The binder covers a mostly helical face of a NifU family protein from unclassified Luteitalea, where hydrophobic side chains and a tyrosine lie among arginines. The binder is a nanobody, and residues are numbered sequentially along each chain shown, not by an antibody scheme. All structures and binding outcomes here are computed, and none is measured.

Target sequence: MPSRTAVEGVLTRVRPYLAADGGDIQLVELAGDEVRIRLVGACADCPTSHMTLHVGIERALRRLDPGLRLVQVA

Starting nanobody: QVQLQESGGGLVQAGGSLRLSCAASGSTSNINDDDWDRQAPGKQRELVATIEKGGSTNYADSVKGRFTISRDNAKNTVYLQMNSLKPEDTAVYYCNASRWSRHMLYIEYWGQGTQVTVSS

Modelled complex:
Amino acid sequence: MPSRTAVEGVLTRVRPYLAADGGDIQLVELAGDEVRIRLVGACADCPTSHMTLHVGIERALRRLDPGLRLVQVA
Amino acid sequence: QVQLQESGGGLVQAGGSLRLSCAASGSTSNINDDDWDRQAPGKQRELVATIEKGGSTNYADSVKGRFTISRDNAKNTVYLQMNSLKPEDTAVYYCNASRWSRHMLYIEYWGQGTQVTVSS
């Protein structure tokens, strides 16, 4: 199982792409194979971006560990 | 716009080797990651190898030590060297290229796949 530090490293590599448009991402919890995150700022309010962000962030996590699942929380 | 074409698949006996190629054309300079995925019959597609733009690689545990991903930037081609093949490696292998874009978009490009069959 990947550590919180390794997961945070993945999120850090994604953040520049979110920040360019005023968004950010918070790691809320690691629960088994679920990575629970919260989208904040500009990306929290754009439904179209949620779908593509989910795919892209989950793909990045799966490059670290293919068993990981992304869960977006409010 | 990026187009990906896989080649190098085929039938091989267990313990053998194959080298898959993924030739890319189009606007490839903005690609962040190149991956190889595979999908065996009746199973979900799984990511097996990745190479970042900067050259860092990672592998699924099931292929670590046996598969090597590499990229030739002059040829715009990504390779998967598969050694010590097992029947469990039988699958359609897909290459994937992906990038992030403005407006928080994630863009993926997929090849059509190449069959690898490993007989016992």

At the start, the binder's CDR3 supplies most of the packing. Its Trp100 lies against target Val14, Tyr17, Leu53 and Gly56, and its Met104, Leu105 and Tyr106 cover the adjoining surface. The binder's Asp33, Asp35, Asp37 and Glu108 form salt bridges with target Arg59, Arg63 or both, while its Glu52 pairs with target Arg13.

Round 1 scores L105M, and the predicted verdict is a gain. This CDR3 residue rests on target Thr52 as either leucine or methionine, while binder Tyr106 loses its own contact with that threonine. The flexible, unbranched chain may fit more easily, but the contacts offer no clear explanation. L105M is carried forward.

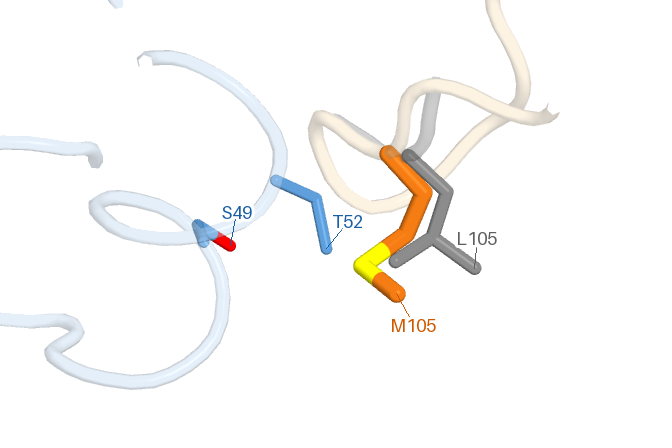
L105M beside target Ser49 and Thr52, with the old side chain in gray, the new one in orange and target residues in blue. Dashes in these pictures mark polar contacts in a single prediction; some don't hold up in repeat predictions, and the text doesn't count them.

In round 2, the computed binding call for N58D/W100F/M104F is a large loss. In the running best, Asn58 in CDR2 hydrogen-bonds to the backbone of target Arg63, and Trp100 and Met104 cover a hydrophobic patch that includes target Val14, Leu18 and Leu53. The variant cannot be placed reliably on the target, and no single edit can be blamed. None is kept.

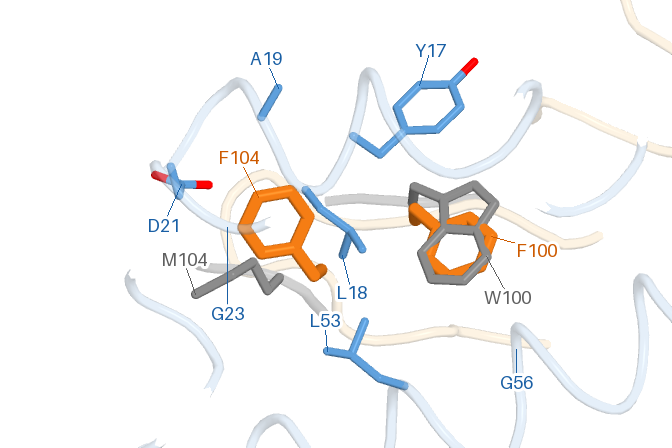
W100F and M104F laid onto the earlier pose, near target Tyr17, Leu18, Leu53 and Gly56.

Under N32Q in round 3, modelled binding is preserved. The longer CDR1 amide keeps the hydrogen bond to target Tyr17 and also leans against that residue. Elsewhere, binder Asn58 gains a hydrogen bond to the backbone of target Leu64, and binder Tyr106 meets target Arg59. These additions bring no clear benefit, so Asn32 stays.

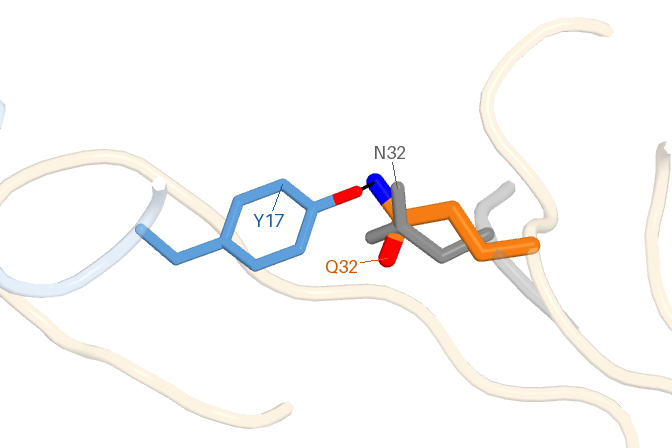
N32Q next to target Tyr17.

In silico, the affinity of round 4's S101T variant declines relative to the running best. Neither side chain holds a steady contact with the target from this CDR3 position. Nearby, binder Met104 trades packing against target Ala42 for a backbone hydrogen bond to target Asp21. Threonine's branch may disturb the loop, though the contacts do not settle the cause. Ser101 stays.

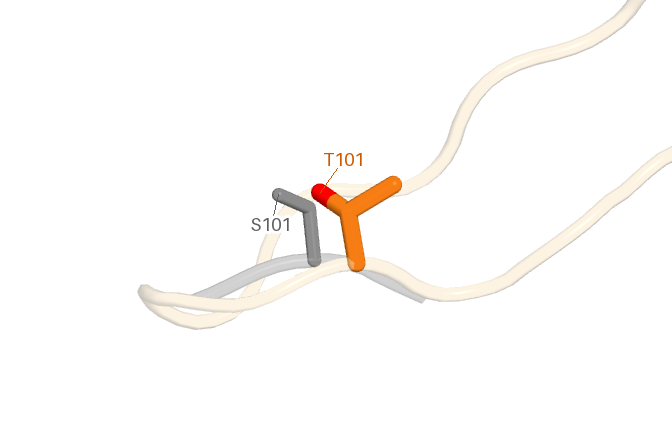
S101T, with no target residue close enough to draw.

Round 5 scores D35N, for a predicted verdict of a large loss. Asp35 in CDR1 forms salt bridges with target Arg59 and Arg63, and the variant finds no dependable pose. Asparagine has nearly the same shape but no charge, which suggests that the charge is what matters here. Asp35 is retained.

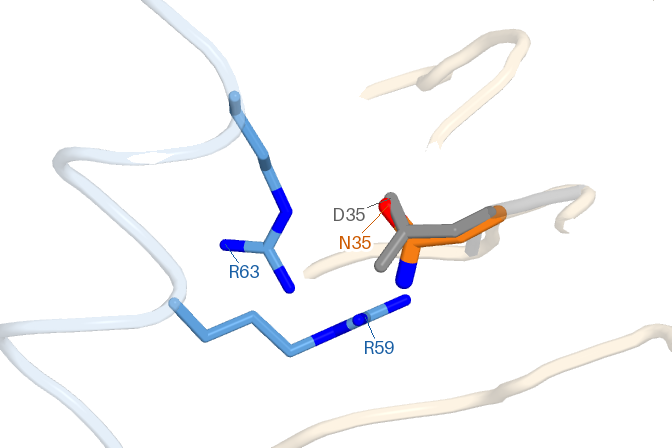
D35N laid onto the earlier pose, beside target Arg59 and Arg63.

The computed call for D35E/N58L/M104L in round 6 is a large loss. The edits lengthen the acid that pairs with target Arg59 and Arg63, remove the amide that bonds to the Arg63 backbone, and put a branched chain where methionine meets target Leu18 and Leu53. Any of these could hurt, and there is no trustworthy pose to tell them apart. The set is dropped.

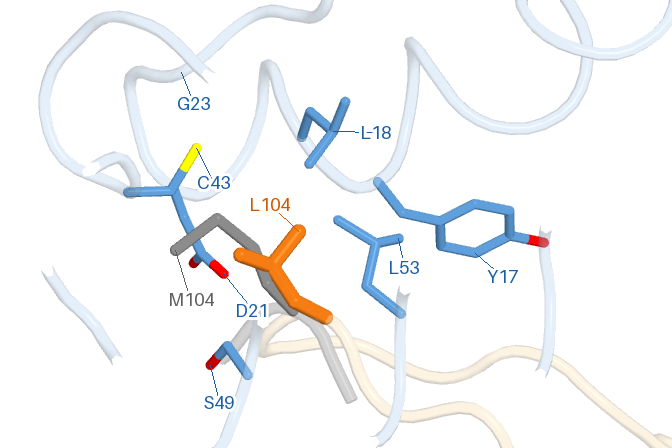
M104L among target Tyr17, Leu18, Asp21, Cys43 and Leu53.

Under N32Q/W100F/M104F in round 7, predicted binding is improved. The pose shifts, and binder position 32 leaves target Tyr17 to lie against Arg13 and hydrogen-bond to its backbone. Binder Phe100 keeps most of the tryptophan's partners, gives up target Leu53, adds Arg13 and Ala60, and bonds through its backbone to Tyr17. Binder Phe104 still covers target Leu18 and Leu53, but exchanges Asp21, Ala42 and Cys43 for Tyr17 and Ser49. Binder Asp37 replaces Asp33 as a partner of target Arg63, and binder Asp35 lets go of target Arg59.

The two phenyl rings plausibly suit the hydrophobic patch, but the credit belongs to the whole set. N32Q alone is neutral, and the same phenylalanines fare badly alongside N58D. All three edits enter the running best.

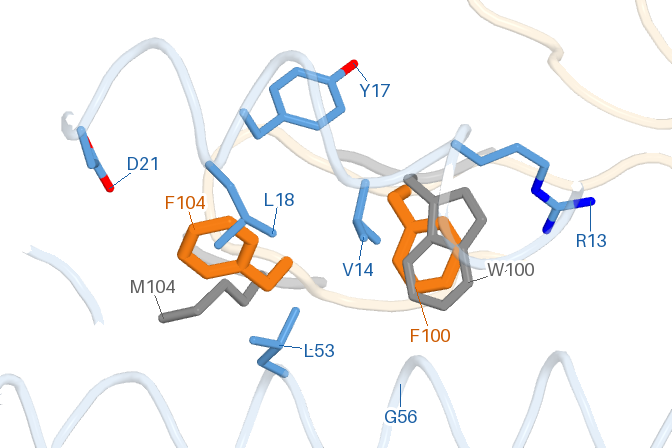
W100F and M104F near target Arg13, Val14, Tyr17, Leu18 and Leu53, with the old binder laid onto the new pose.

With F100L in round 8, computed affinity falls far below that of the running best. The binder's ring spans target Arg13, Val14 and Tyr17 on one side and Gly56, Ile57 and Ala60 on the other. Leucine yields no reliable pose, suggesting that hydrophobicity without the ring's breadth is not enough. Phe100 stays.

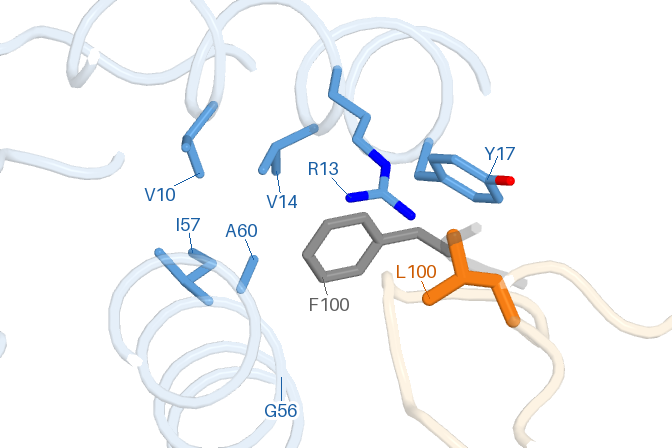
F100L among target Val14, Tyr17, Gly56, Ile57 and Ala60.

Round 9 scores N58D, and the predicted verdict is neutral. In the shifted pose, binder Asn58 has no lasting target contact, and aspartate only grazes target Ser3 and Ala6. The position now appears peripheral, which leaves the loss in round 2 unexplained. The edit is not kept.

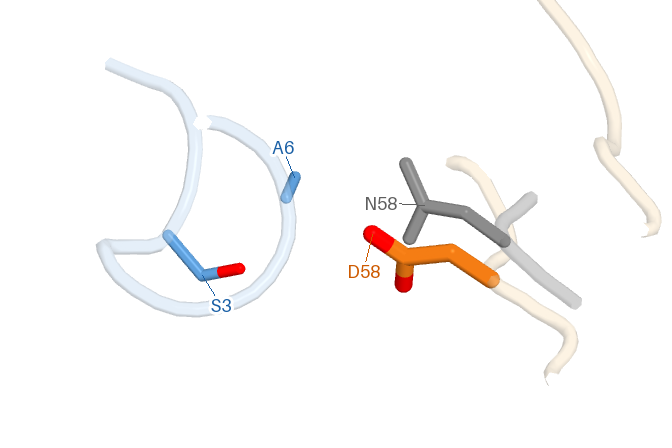
N58D near target Ser3 and Ala6.

For S98D/F100T/S101V in round 10, the modelled binding call is a large loss. Beforehand, binder Ser98 hydrogen-bonds to target Arg13, and binder Ser101 brushes target Tyr17. Afterwards no convincing pose emerges. Losing the Phe100 ring is a likely cause, though this round does not isolate it. All three edits are discarded.

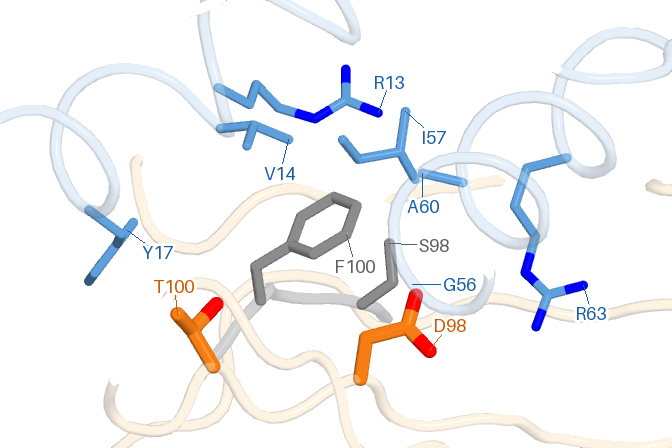
S98D and F100T near target Arg13, Val14, Tyr17, Ala60 and Arg63.

Predicted binding under F104G in round 11 is severely impaired. The ring's packing against target Tyr17, Leu18, Ser49 and Leu53 gives way to a hydrogen bond between the glycine and Tyr17 backbones. The pose moves, with binder Gln32 leaving target Arg13 and binder Asp33 replacing Asp37 at target Arg63. Glycine probably both uncovers the patch and loosens the loop. Phe104 stays.

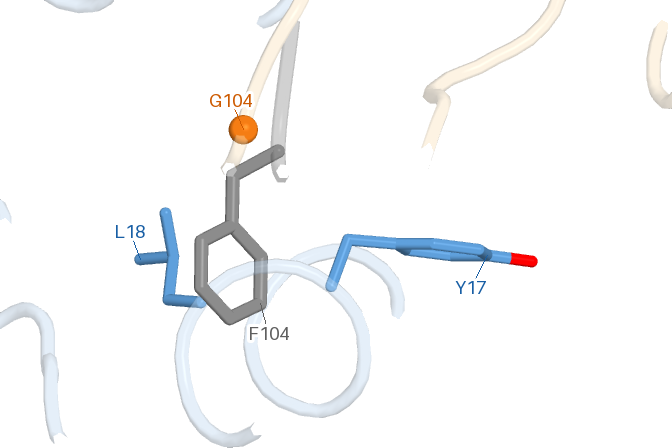
F104G beside target Tyr17 and Leu18, with the old binder laid onto the new pose.

In silico, round 12's F100I variant drops steeply in affinity. Isoleucine reaches only target Tyr17 and Leu53, and the pose again shifts, separating binder Gln32 from target Arg13 and binder Asp37 from target Arg63. A branched aliphatic chain seems unable to hold the seat of the flat ring. The edit is dropped.

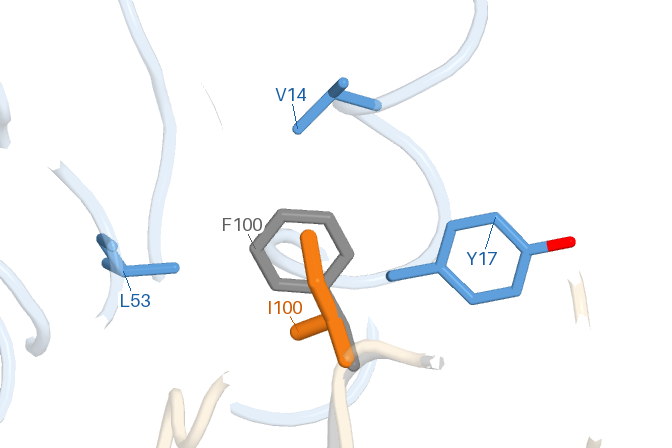
F100I near target Val14, Tyr17 and Leu53, with the old binder laid onto the new pose.

Round 13 scores S98P/S101R/F104Y, and the computed verdict is a large loss. Binder Pro98 still bonds to target Arg13, now through its backbone, and Arg101 only skims target Tyr17, as serine does. Binder Tyr104 keeps the ring's packing and adds a hydrogen bond to target Asp21. Elsewhere, the binder loses Gln32's bond to target Arg13, Arg102's packing against target Tyr17 and Glu108's salt bridge to target Arg63. A distorted CDR3 could be responsible, but no edit can be singled out and none is kept.

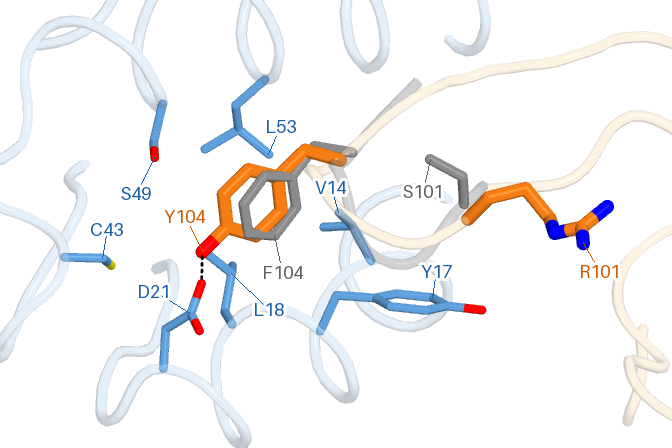
S101R and F104Y near target Tyr17, Leu18, Asp21, Ser49 and Leu53.

The predicted call for D33N in round 14 is a gain. In the running best, this CDR1 aspartate lies against target Arg13 without forming a salt bridge. Asparagine keeps that packing and adds a hydrogen bond, while the arginine gains a salt bridge with binder Glu52 and loses its bond to binder Ser98. Removing the charge may free the arginine to turn toward a better-placed acid. D33N is carried forward.

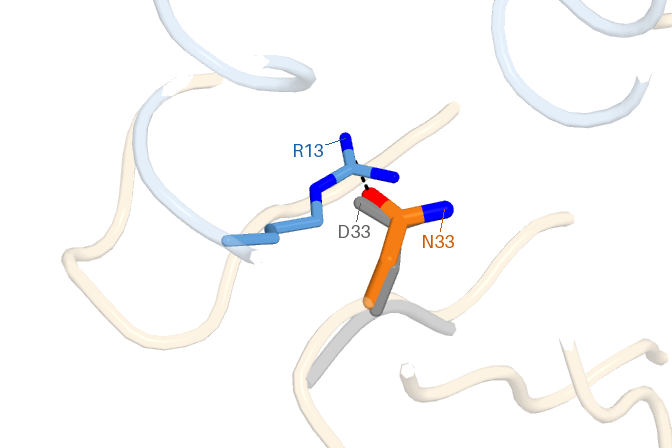
D33N against target Arg13.

Under F100V in round 15, modelled binding is badly impaired. Valine retains the backbone hydrogen bond to target Tyr17 but packs against Val14 alone, and binder Tyr106 loses touch with target Gly56. The side chain looks too short to reach across to target Ile57 and Ala60. Phe100 is retained.

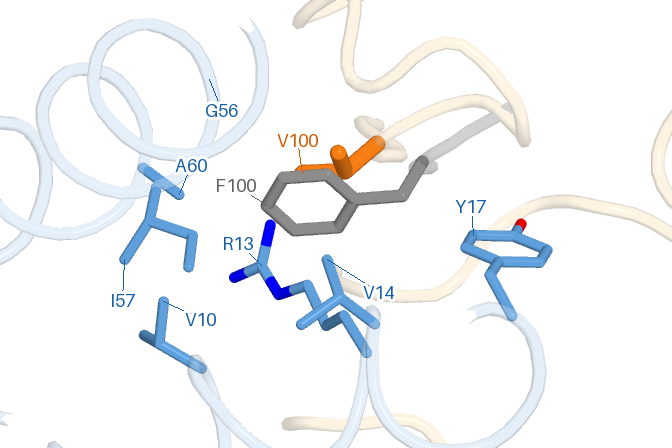
F100V among target Arg13, Val14, Tyr17, Ile57 and Ala60.

With F100Y in round 16, computed affinity declines sharply relative to the running best. Tyrosine hydrogen-bonds to the backbone of target Gly56, but its packing shrinks to Val14 and Gly56, and the bond to Tyr17 disappears. Accommodating a hydroxyl in this largely nonpolar site probably displaces the ring. The edit is not kept.

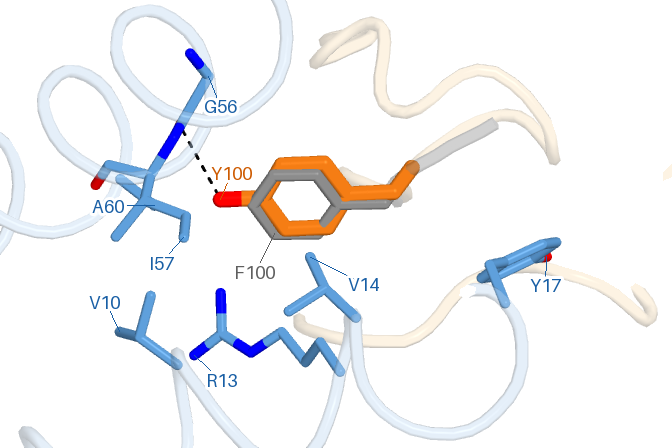
F100Y among target Val14, Tyr17, Gly56, Ile57 and Ala60.

Round 17 scores N33M, for a predicted verdict of a loss. Methionine still rests on target Arg13 but gives up the hydrogen bond, and a new contact between binder Phe100 and target Val10 does not compensate. Together with round 14, this suggests that a neutral, polar side chain suits the position best. Asn33 stays.

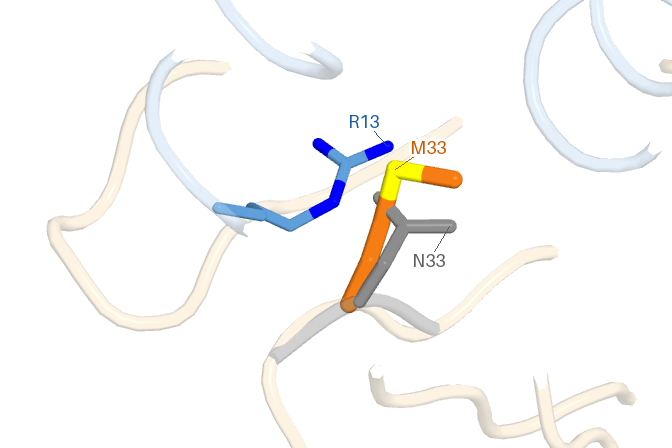
N33M beside target Arg13.

In round 18, the computed binding call for Y106N is a large loss. This CDR3 tyrosine lies along target Gly56, Arg59, Ala60 and Arg63, and the asparagine variant has no credible placement. The small glycine and alanine presumably leave a hollow that a broad ring covers and a short amide cannot. Tyr106 stays.

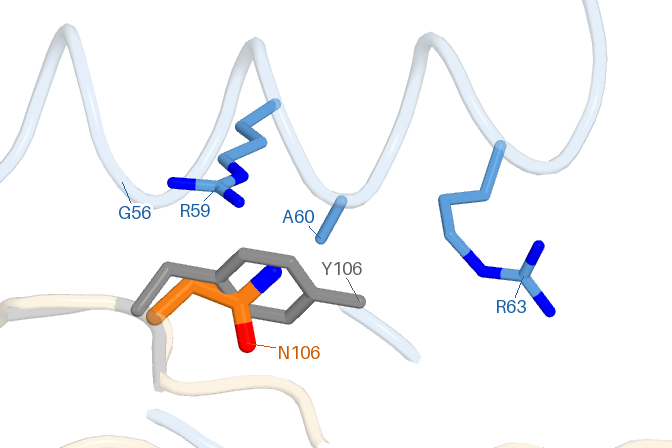
Y106N near target Gly56, Arg59, Ala60 and Arg63.

The best design overall comes from round 14 and carries N32Q/D33N/W100F/M104F/L105M. It is predicted to bind far better than the starting nanobody, and its interface is modelled with confidence.

Final nanobody: QVQLQESGGGLVQAGGSLRLSCAASGSTSNIQNDDWDRQAPGKQRELVATIEKGGSTNYADSVKGRFTISRDNAKNTVYLQMNSLKPEDTAVYYCNASRFSRHFMYIEYWGQGTQVTVSS

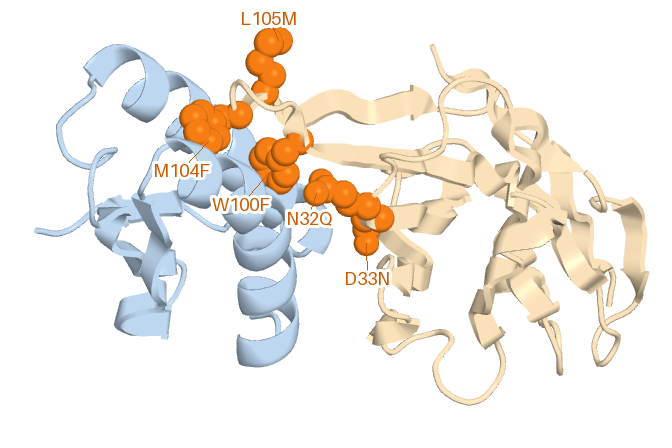
The whole final complex, with the target in pale blue, the binder in pale orange and the side chains that differ from the start as orange spheres.

The predictions favor a binder that sets three CDR3 rings on this target: Phe100 between target Val14, Tyr17, Ile57 and Ala60, Phe104 over target Tyr17, Leu18 and Leu53, and Tyr106 along the target helix from Gly56 to Arg63. Beside them, methionine is preferred to leucine at binder position 105. Around this core, the arginines call for different partners. Target Arg63 takes the binder's acidic Asp35, Asp37 and Glu108, with packing from Trp110. Target Arg13 takes the binder's neutral amides Gln32 and Asn33, with a salt bridge from Glu52.

On the binder, the predictions argue against leucine, isoleucine, valine or tyrosine at 100, glycine at 104, asparagine at 106 and methionine at 33. They also disfavor removing the charge at 35 or placing threonine at 101, although both are tested only in the earlier pose. A new hydrogen bond is expected to help most when it leaves the aromatic packing and the surrounding polar contacts intact.